# Shaping a nanobody against a Chroococcidiopsis transposase

The target, a Chroococcidiopsis transposase or possibly one domain of it: MFIRIKQVKGNSYFYLMESQGVEGKPHPVPKTIAYLGNQKAAISRLKASDYPAKDKLLSQVRAATPSVGKNQGKRGRPKQNPPA

The starting binder, a nanobody of 126 residues: QVQLVESGGGSVQAGGSLRLSCAASGNTLYLDGMGWFRQAPGKEREGVAALNAQGGTTYYADSVKGRFTVSLDNAKNTVYLQMNSLKPEDTALYYCAAMYIFRIDDTLEASYYKYWGQGTQVTVSA

Predicted structure:
């Protein structure tokens, strides 16, 4: 399991990833297995989870650099959950 | 902790309808997935329907597609299961379940759901 980050309109959203076997492919392929939301939501969801790797995943989420310019003007509060 | 309470079970003739409710309470912030499971006597528990709270996306077992609809009322922290065109094989104890991290790679896998209700009985007579 590992974290992938997607930038949407200057906001960071966090995805839980896992490499999975796919029929007809020689190697495991990374797949999105969950949407964690923005940094605050991702931290809260991971803390509440029972995943054995949660401390590693939390470190990856916490190490992410916030978007430049957050709280400037009418950028507003980031959405907790991005569109797909 | 999250507590889940099911209601709306009962007896109905085949072809009838029932609506199940599941009220969530406790630490419900960031709950991301809610679902319905069922267990008939002598059978394994099986997934019926699930909902991703983030976008409202719904998932169904093939045996209930087109007959059952899962929905969420965010204001009441309540998930519903509308069951139409009920069949005798739908007879089971129905459980509500929830989790903070919704697994989109296997939406109806019971082992991914952390919180469970007590169950409500649905009985469909021929």
């Amino acid at each position: 399991m590992f974290i992938r980050i997607k930038q949407v309109k200057g906001n960071s959203y966090f995805y839980l990833m896992e490499s999975q076997g796919v029929e007809g492919k020689p190697h495991p392929v990374p797949k999105t297995i969950a949407y964690l939301g923005n940094q605050k939501a991702a931290i809260s969801r991971l803390k509440a989870s029972d995943y054995p790797a949660k401390d590693k995943l939390l470190s990856q989420v916490r190490a992410a650099t916030p978007s430049v310019g957050k709280n400037q003007g009418k950028r507003g509060r980031p959405k907790q959950n991005p569109p797909a | 902790q999250v507590q889940l309470v099911e209601s709306g079970g009962g007896s109905v003739q085949a072809g009838g309808s029932l609506r199940l409710s599941c009220a969530a309470s406790g630490n419900t912030l960031y709950l991301d997935g809610m679902g319905w499971f069922r267990q008939a006597p002598g059978k394994e528990r099986e997934g019926v329907a699930a909902l991703n709270a983030q976008g409202g996306t719904t998932y169904y077992a093939d045996s209930v597609k087109g007959r059952f609809t899962v929905s969420l009322d965010n204001a009441k922290n309540t998930v519903y299961l509308q069951m139409n065109s009920l069949k005798p094989e739908d007879t089971a104890l129905y459980y509500c379940a929830a989790m903070y991290i919704f697994r989109i790679d296997d939406t109806l896998e019971a082992s991914y759901y952390k919180y469970w209700g007590q169950g409500t009985q649905v009985t469909v007579s021929a």

The site spans a target strand from T32 to G37, a helical stretch from K40 to A48, the following loop through Y51, and part of the tail around Q80. Numbering runs sequentially along each chain and follows no antibody scheme. Every change is to the binder, whose recognition loops are CDR1, CDR2 and CDR3. All structures and outcomes here are computed predictions about the interface, not measurements.

## 1. R103K

Problem: R103 in CDR3 rests against target I33. Can lysine, also positive, stand in?

Solution: The change is predicted to impair binding greatly. K103 lies against target Y51 instead, while binder D105 leaves target I33 for a salt bridge with target K31. Charge alone apparently cannot replace arginine's reach and flat tip.

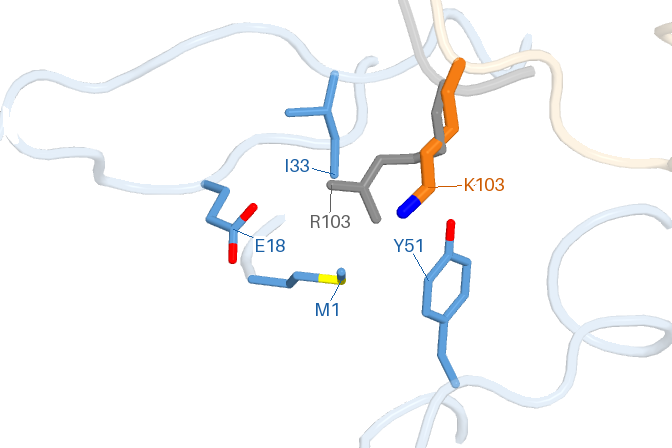
R103K beside target M1, E18, I33 and Y51, with the old side chain gray, the new one orange and target residues blue. Here and below, any dashes link polar atoms that lie close in one sampled model; only those that persist from model to model count as bonds in the text.

## 2. K114Q

Problem: K114 in CDR3 hydrogen-bonds to the target A48 backbone and forms a salt bridge with target D50. What does uncharged glutamine do?

Solution: It is predicted to be roughly neutral and is not kept. Q114 retains only the hydrogen bond, suggesting that the salt bridge adds little.

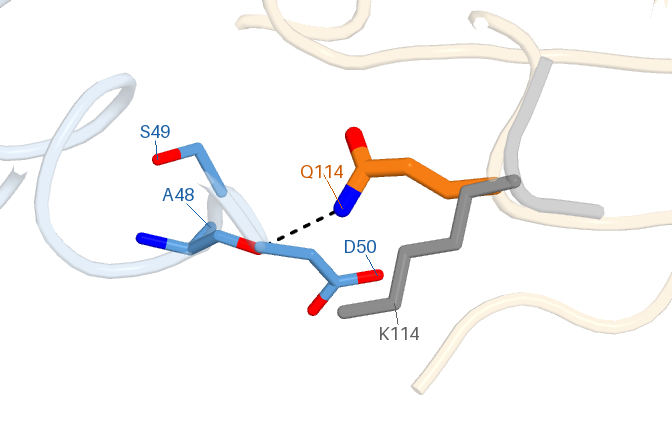
K114Q beside target A48, S49 and D50.

## 3. I104A

Problem: I104 in CDR3 lies against target T32, I33 and Y35, with a backbone-to-backbone hydrogen bond to I33. Is alanine enough?

Solution: The predicted effect is strongly negative. No reliable bound arrangement emerges, but a methyl group probably covers too little of the strand.

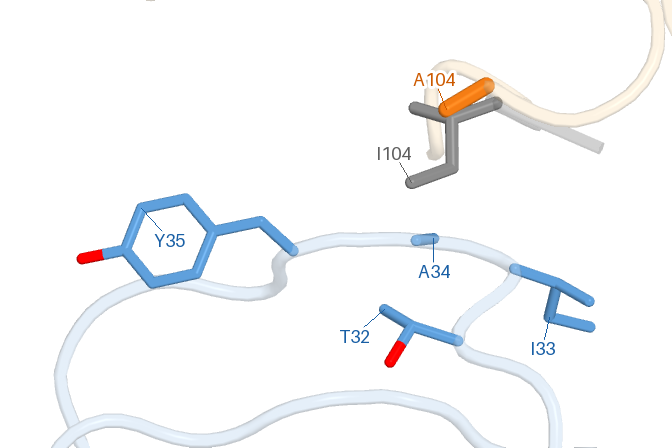
I104A beside target T32, I33, A34 and Y35.

## 4. D105P

Problem: D105 in CDR3 touches target I33 and sits near the like charge of target E18. How does proline fare?

Solution: It comes out far behind in the prediction, with its placement uncertain. Proline removes the charge but restricts the backbone, possibly disturbing the neighbouring strand pairing.

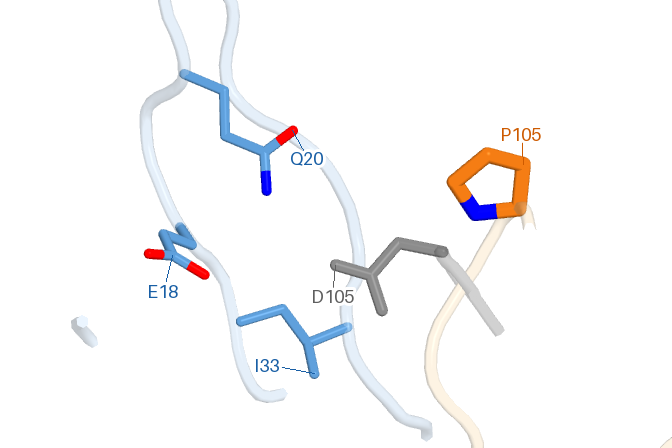
D105P beside target E18, Q20 and I33.

## 5. D106N+E109S

Problem: Neither D106 nor E109 in CDR3 touches the target consistently. Does replacing both acids with neutral polar residues matter?

Solution: The pair is predicted to improve binding and becomes the running best. Neither new residue makes a lasting contact, and binder Y30 loses touch with target Q80. The contacts do not explain the gain, and neither change can be credited alone.

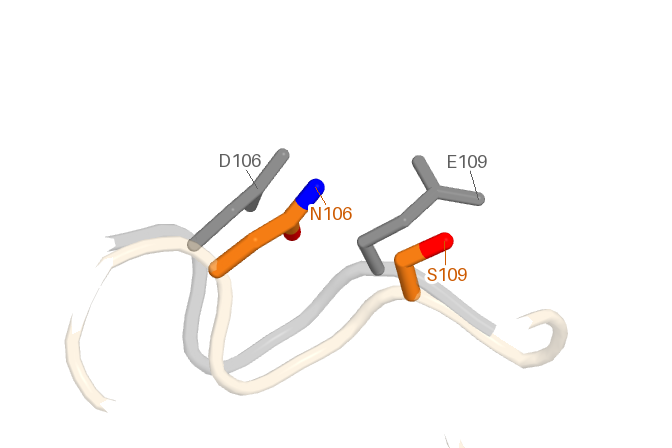
D106N+E109S, with no target residue near enough to draw.

## 6. D32P

Problem: D32 in CDR1 leans on target R45. What happens with proline here?

Solution: This variant is predicted to be highly deleterious. Its position on the target is unresolved, though losing an acid near arginine or distorting the loop could be responsible.

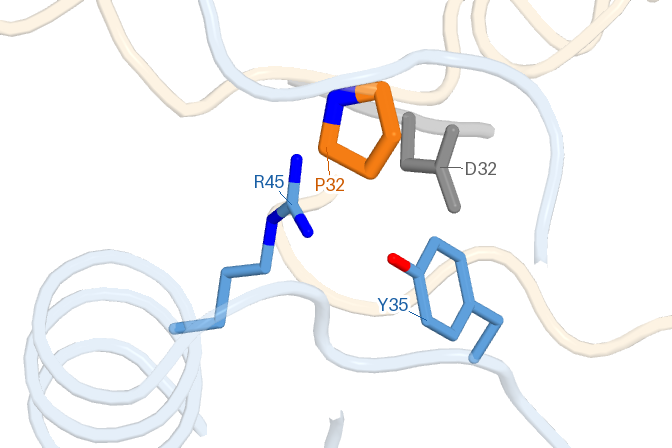
D32P beside target Y35 and R45.

## 7. I101V

Problem: I101 in CDR3 nestles among target L36, R45, L46 and Y51. Does valine, one carbon smaller, serve equally?

Solution: Predicted binding is sharply impaired. V101 misses target L46, and binder R103 loses a hydrogen bond to target Y51. The smaller side chain may underfill this largely hydrophobic patch and unsettle the loop.

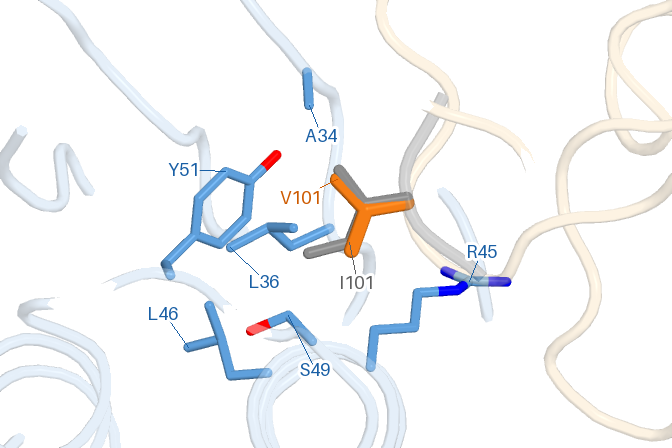
I101V among target A34, L36, R45, L46, S49 and Y51.

## 8. Y30Q

Problem: Y30 in CDR1 contacts target K40, A41, S44, R45 and P78, and its backbone hydrogen-bonds to R45. What follows from glutamine?

Solution: The variant falls far behind in the prediction. Q30 touches only target S44 and A48, binder Y100 loses its hold on target R45, and binder R103 loses its bond to target Y51. The aromatic ring likely helps seat the binder on the helix.

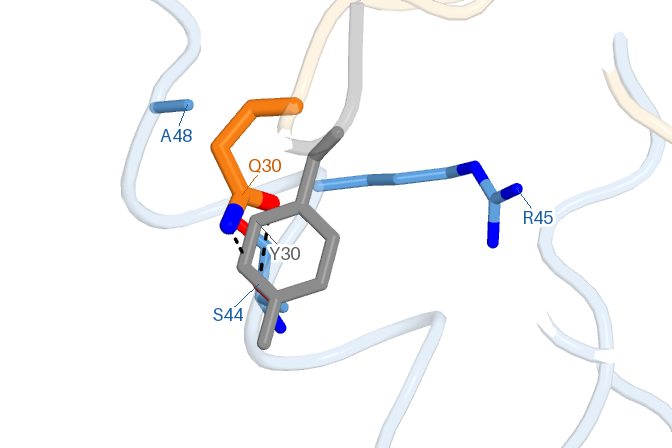
Y30Q beside target S44, R45 and A48, with the old binder superimposed on the new pose.

## 9. Y30L+I104V

Problem: Binder Y30 covers the target helix and binder I104 the strand. Can smaller hydrophobic residues do both jobs?

Solution: The predicted effect is large and negative, and no dependable complex emerges. Both patches may lose packing, but the two changes cannot be separated.

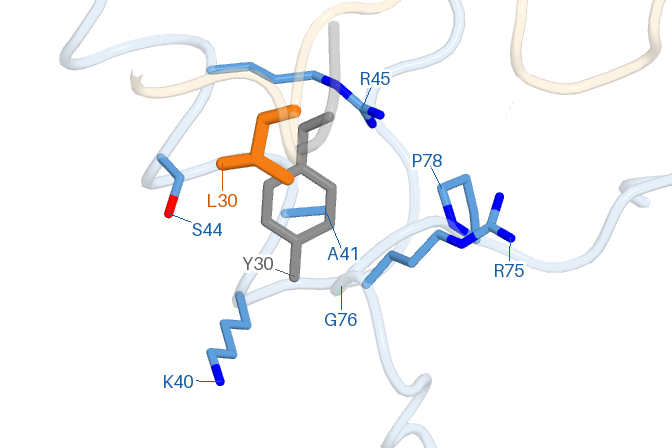
Y30L beside target K40, A41, S44, R45, R75, G76 and P78.

## 10. R103H

Problem: In the running best, R103 touches target I33 and hydrogen-bonds to target Y51. How does histidine compare?

Solution: Histidine is predicted to impair binding. It bonds to and rests on target Y51 but gives up I33, probably because it is too short to span both.

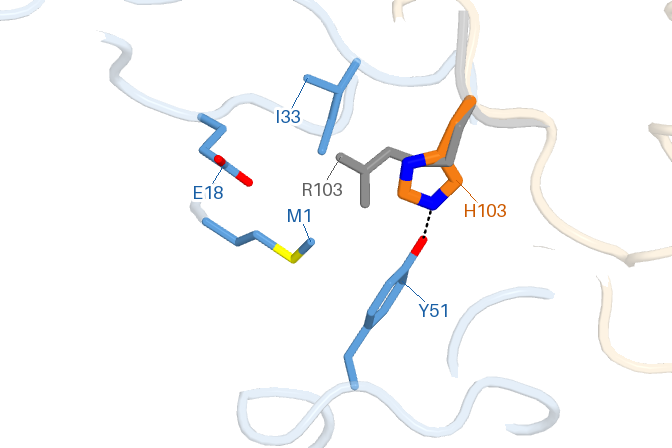
R103H beside target M1, E18, I33 and Y51.

## 11. M99D

Problem: M99 in CDR3 sits against target S49. What does a short, acidic side chain bring?

Solution: M99D is predicted to be beneficial and joins the running best. D99 has no persistent target contact, while binder Q54 gains contact with target R45 and binder D32 loses it. The loops may settle differently, but the contacts offer no clear cause.

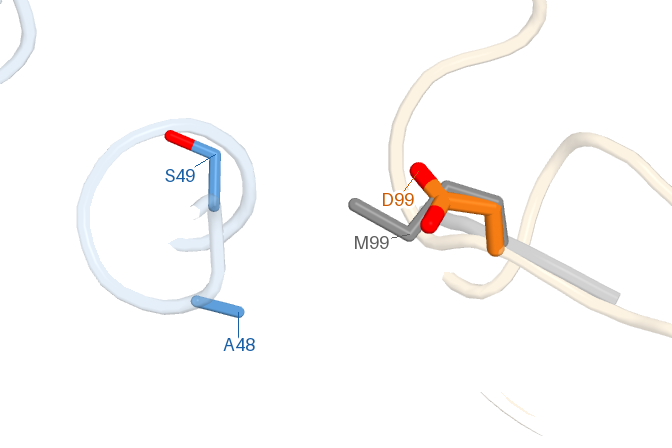
M99D beside target A48 and S49.

## 12. N52M

Problem: N52 in CDR2 has no regular partner on the target. What difference does methionine make?

Solution: It comes out ahead in the prediction and is carried forward. M52 reaches target Y35, while binder Q54 lets go of target R45. A flexible, sulfur-containing side chain suits an aromatic ring, which plausibly explains the gain.

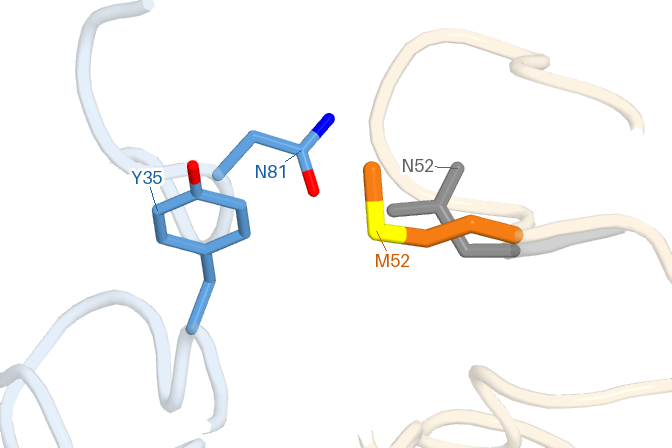
N52M beside target Y35 and N81.

## 13. Q54F+D105F

Problem: Q54 in CDR2 hydrogen-bonds to the target Y35 backbone and touches target N81, while binder D105 meets target I33 near E18. What about phenylalanine at both?

Solution: Together they are predicted to impair binding severely. F54 contacts target Q80 instead, F105 stays on target I33, and binder I104 loses target Y35. The missing hydrogen bond may contribute, though neither change is isolated.

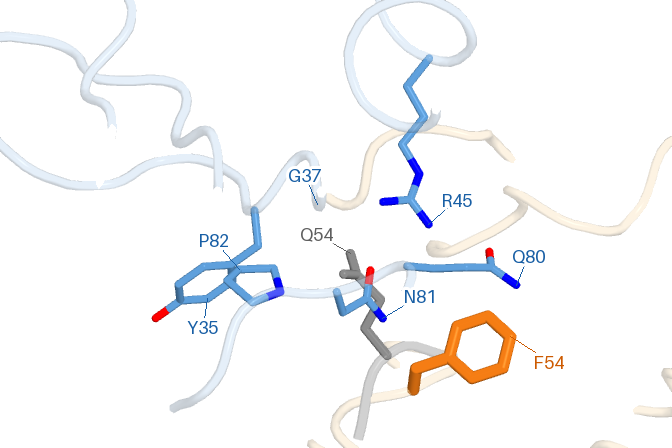
Q54F beside target Y35, G37, R45, Q80, N81 and P82.

## 14. L29H+I101Y

Problem: L29 in CDR1 grazes target R77 and Q80, and binder I101 now contacts target L36, R45 and Y51. How do ring-bearing replacements fare?

Solution: The pair is predicted to be strongly deleterious, and the binder cannot be placed reliably. Tyrosine may crowd the patch that isoleucine fills, although L29H could share the blame.

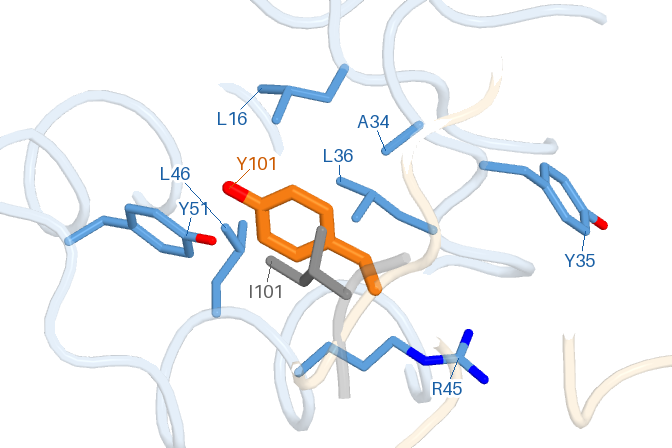
I101Y among target L16, A34, Y35, L36, R45, L46 and Y51.

## 15. D105K

Problem: Binder D105 still touches target I33 near the acidic target E18. What does reversing its charge do?

Solution: The predicted effect is negative. K105 forms no stable contact, even with target E18, so losing the contact with I33 may outweigh any relief from repulsion.

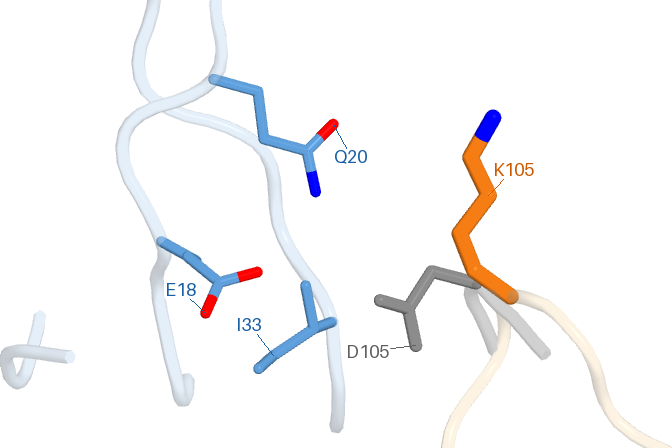
D105K beside target E18, Q20 and I33.

## 16. I104L+D105E

Problem: Binder I104 pairs with the target strand, touching T32, I33 and Y35, and binder D105 also meets target I33. What comes of two conservative changes?

Solution: The prediction is about level, so the running best stands. L104 keeps the strand contacts and adds target A34. E105 hydrogen-bonds to target Q20 and forms a salt bridge with target K31. However, binder R103 loses target I33 and Y51, so gains and losses may cancel.

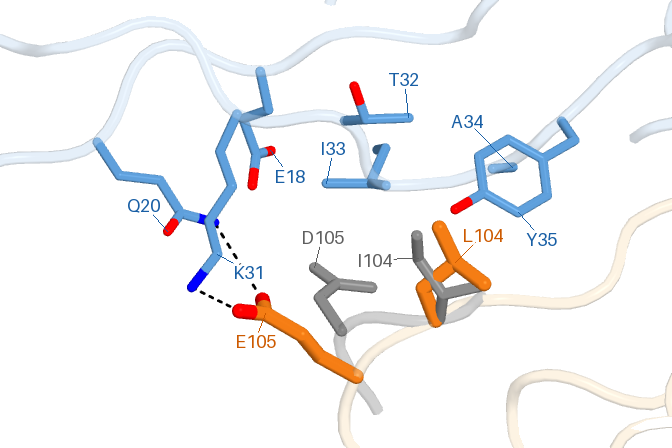
I104L+D105E beside target E18, Q20, K31, T32, I33, A34 and Y35.

## 17. D105W

Problem: What if binder D105, against target I33 and near E18, becomes tryptophan?

Solution: This variant comes out behind in the prediction. Yet W105 lies on target K31 and I33 and hydrogen-bonds to the target T32 backbone, so the contacts leave the result unexplained.

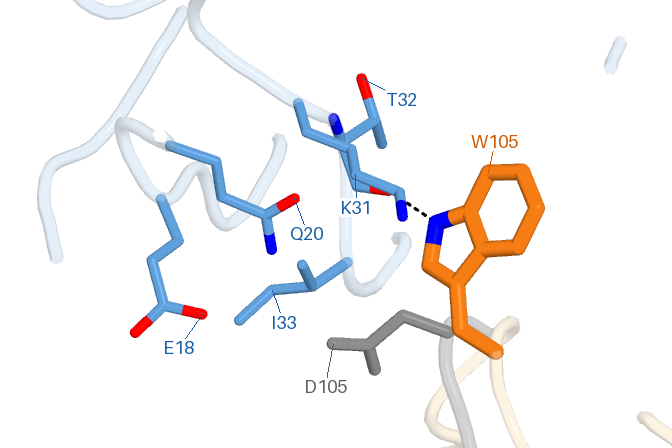
D105W beside target E18, Q20, K31, T32 and I33.

## 18. R103K

Problem: Binder R103 bridges target I33 and Y51. Does lysine behave differently in the present running best?

Solution: Again, the predicted effect is strongly negative. K103 touches target Y51 without a hydrogen bond and loses I33. Histidine keeps that bond, which may explain its milder penalty.

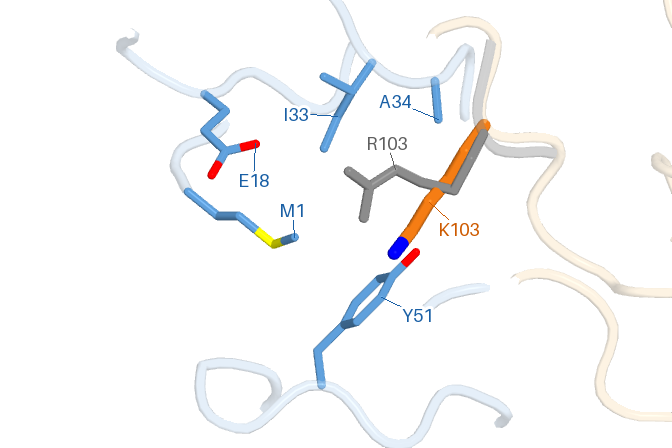
R103K beside target M1, E18, I33, A34 and Y51.

## 19. Y100Q

Problem: Y100 in CDR3 rests on target R45 and A48, and its backbone hydrogen-bonds to R45. Can glutamine take over?

Solution: The change is predicted to impair binding greatly. Q100 retains only target A48, and binder R103 loses its bond to target Y51. The ring probably supports target R45 and helps position CDR3.

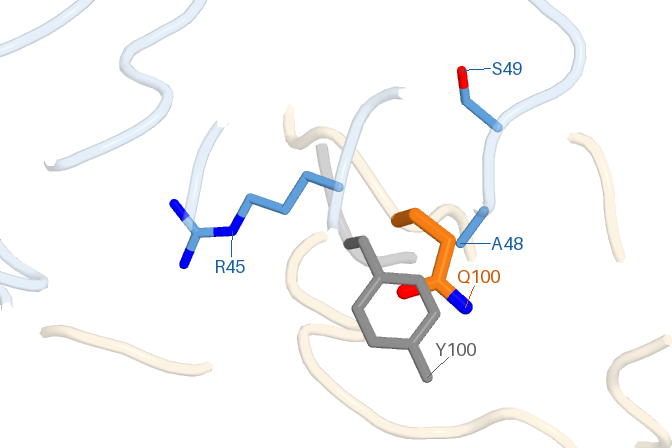
Y100Q beside target R45, A48 and S49.

## What the target wants

The overall best, N52M+M99D+D106N+E109S, comes out far ahead of the start in the prediction, with a confidently modelled interface.

Its sequence: QVQLVESGGGSVQAGGSLRLSCAASGNTLYLDGMGWFRQAPGKEREGVAALMAQGGTTYYADSVKGRFTVSLDNAKNTVYLQMNSLKPEDTALYYCAADYIFRIDNTLSASYYKYWGQGTQVTVSA

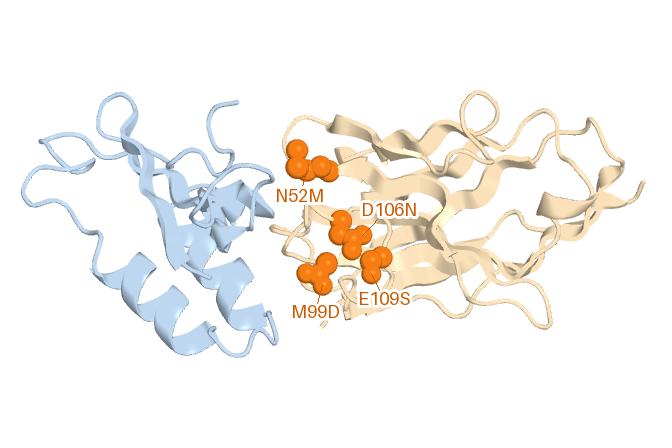
The final complex, with the target pale blue, the binder pale orange and side chains that differ from the start as orange spheres.

The predictions favor keeping the binder's original core. Aromatic Y30 and Y100 hold the target helix around R45, I101 fits beside target L36 and Y51, and R103 spans target I33 and Y51. Position 104 suits a large aliphatic residue along the target strand: isoleucine, or leucine when accompanied by E105.

Around that core, they favor M52 against target Y35, along with D99 and the N106 and S109 pair, whose benefits appear indirect. Position 114 tolerates glutamine, and Q54 seems worth keeping, although it is changed only in a pair.

The predictions argue against shrinking the core side chains, substituting lysine or histidine for R103, placing proline at 32 or 105, and putting lysine or tryptophan at 105. At that position, neither extra contacts nor a seemingly better charge match is enough to improve predicted binding.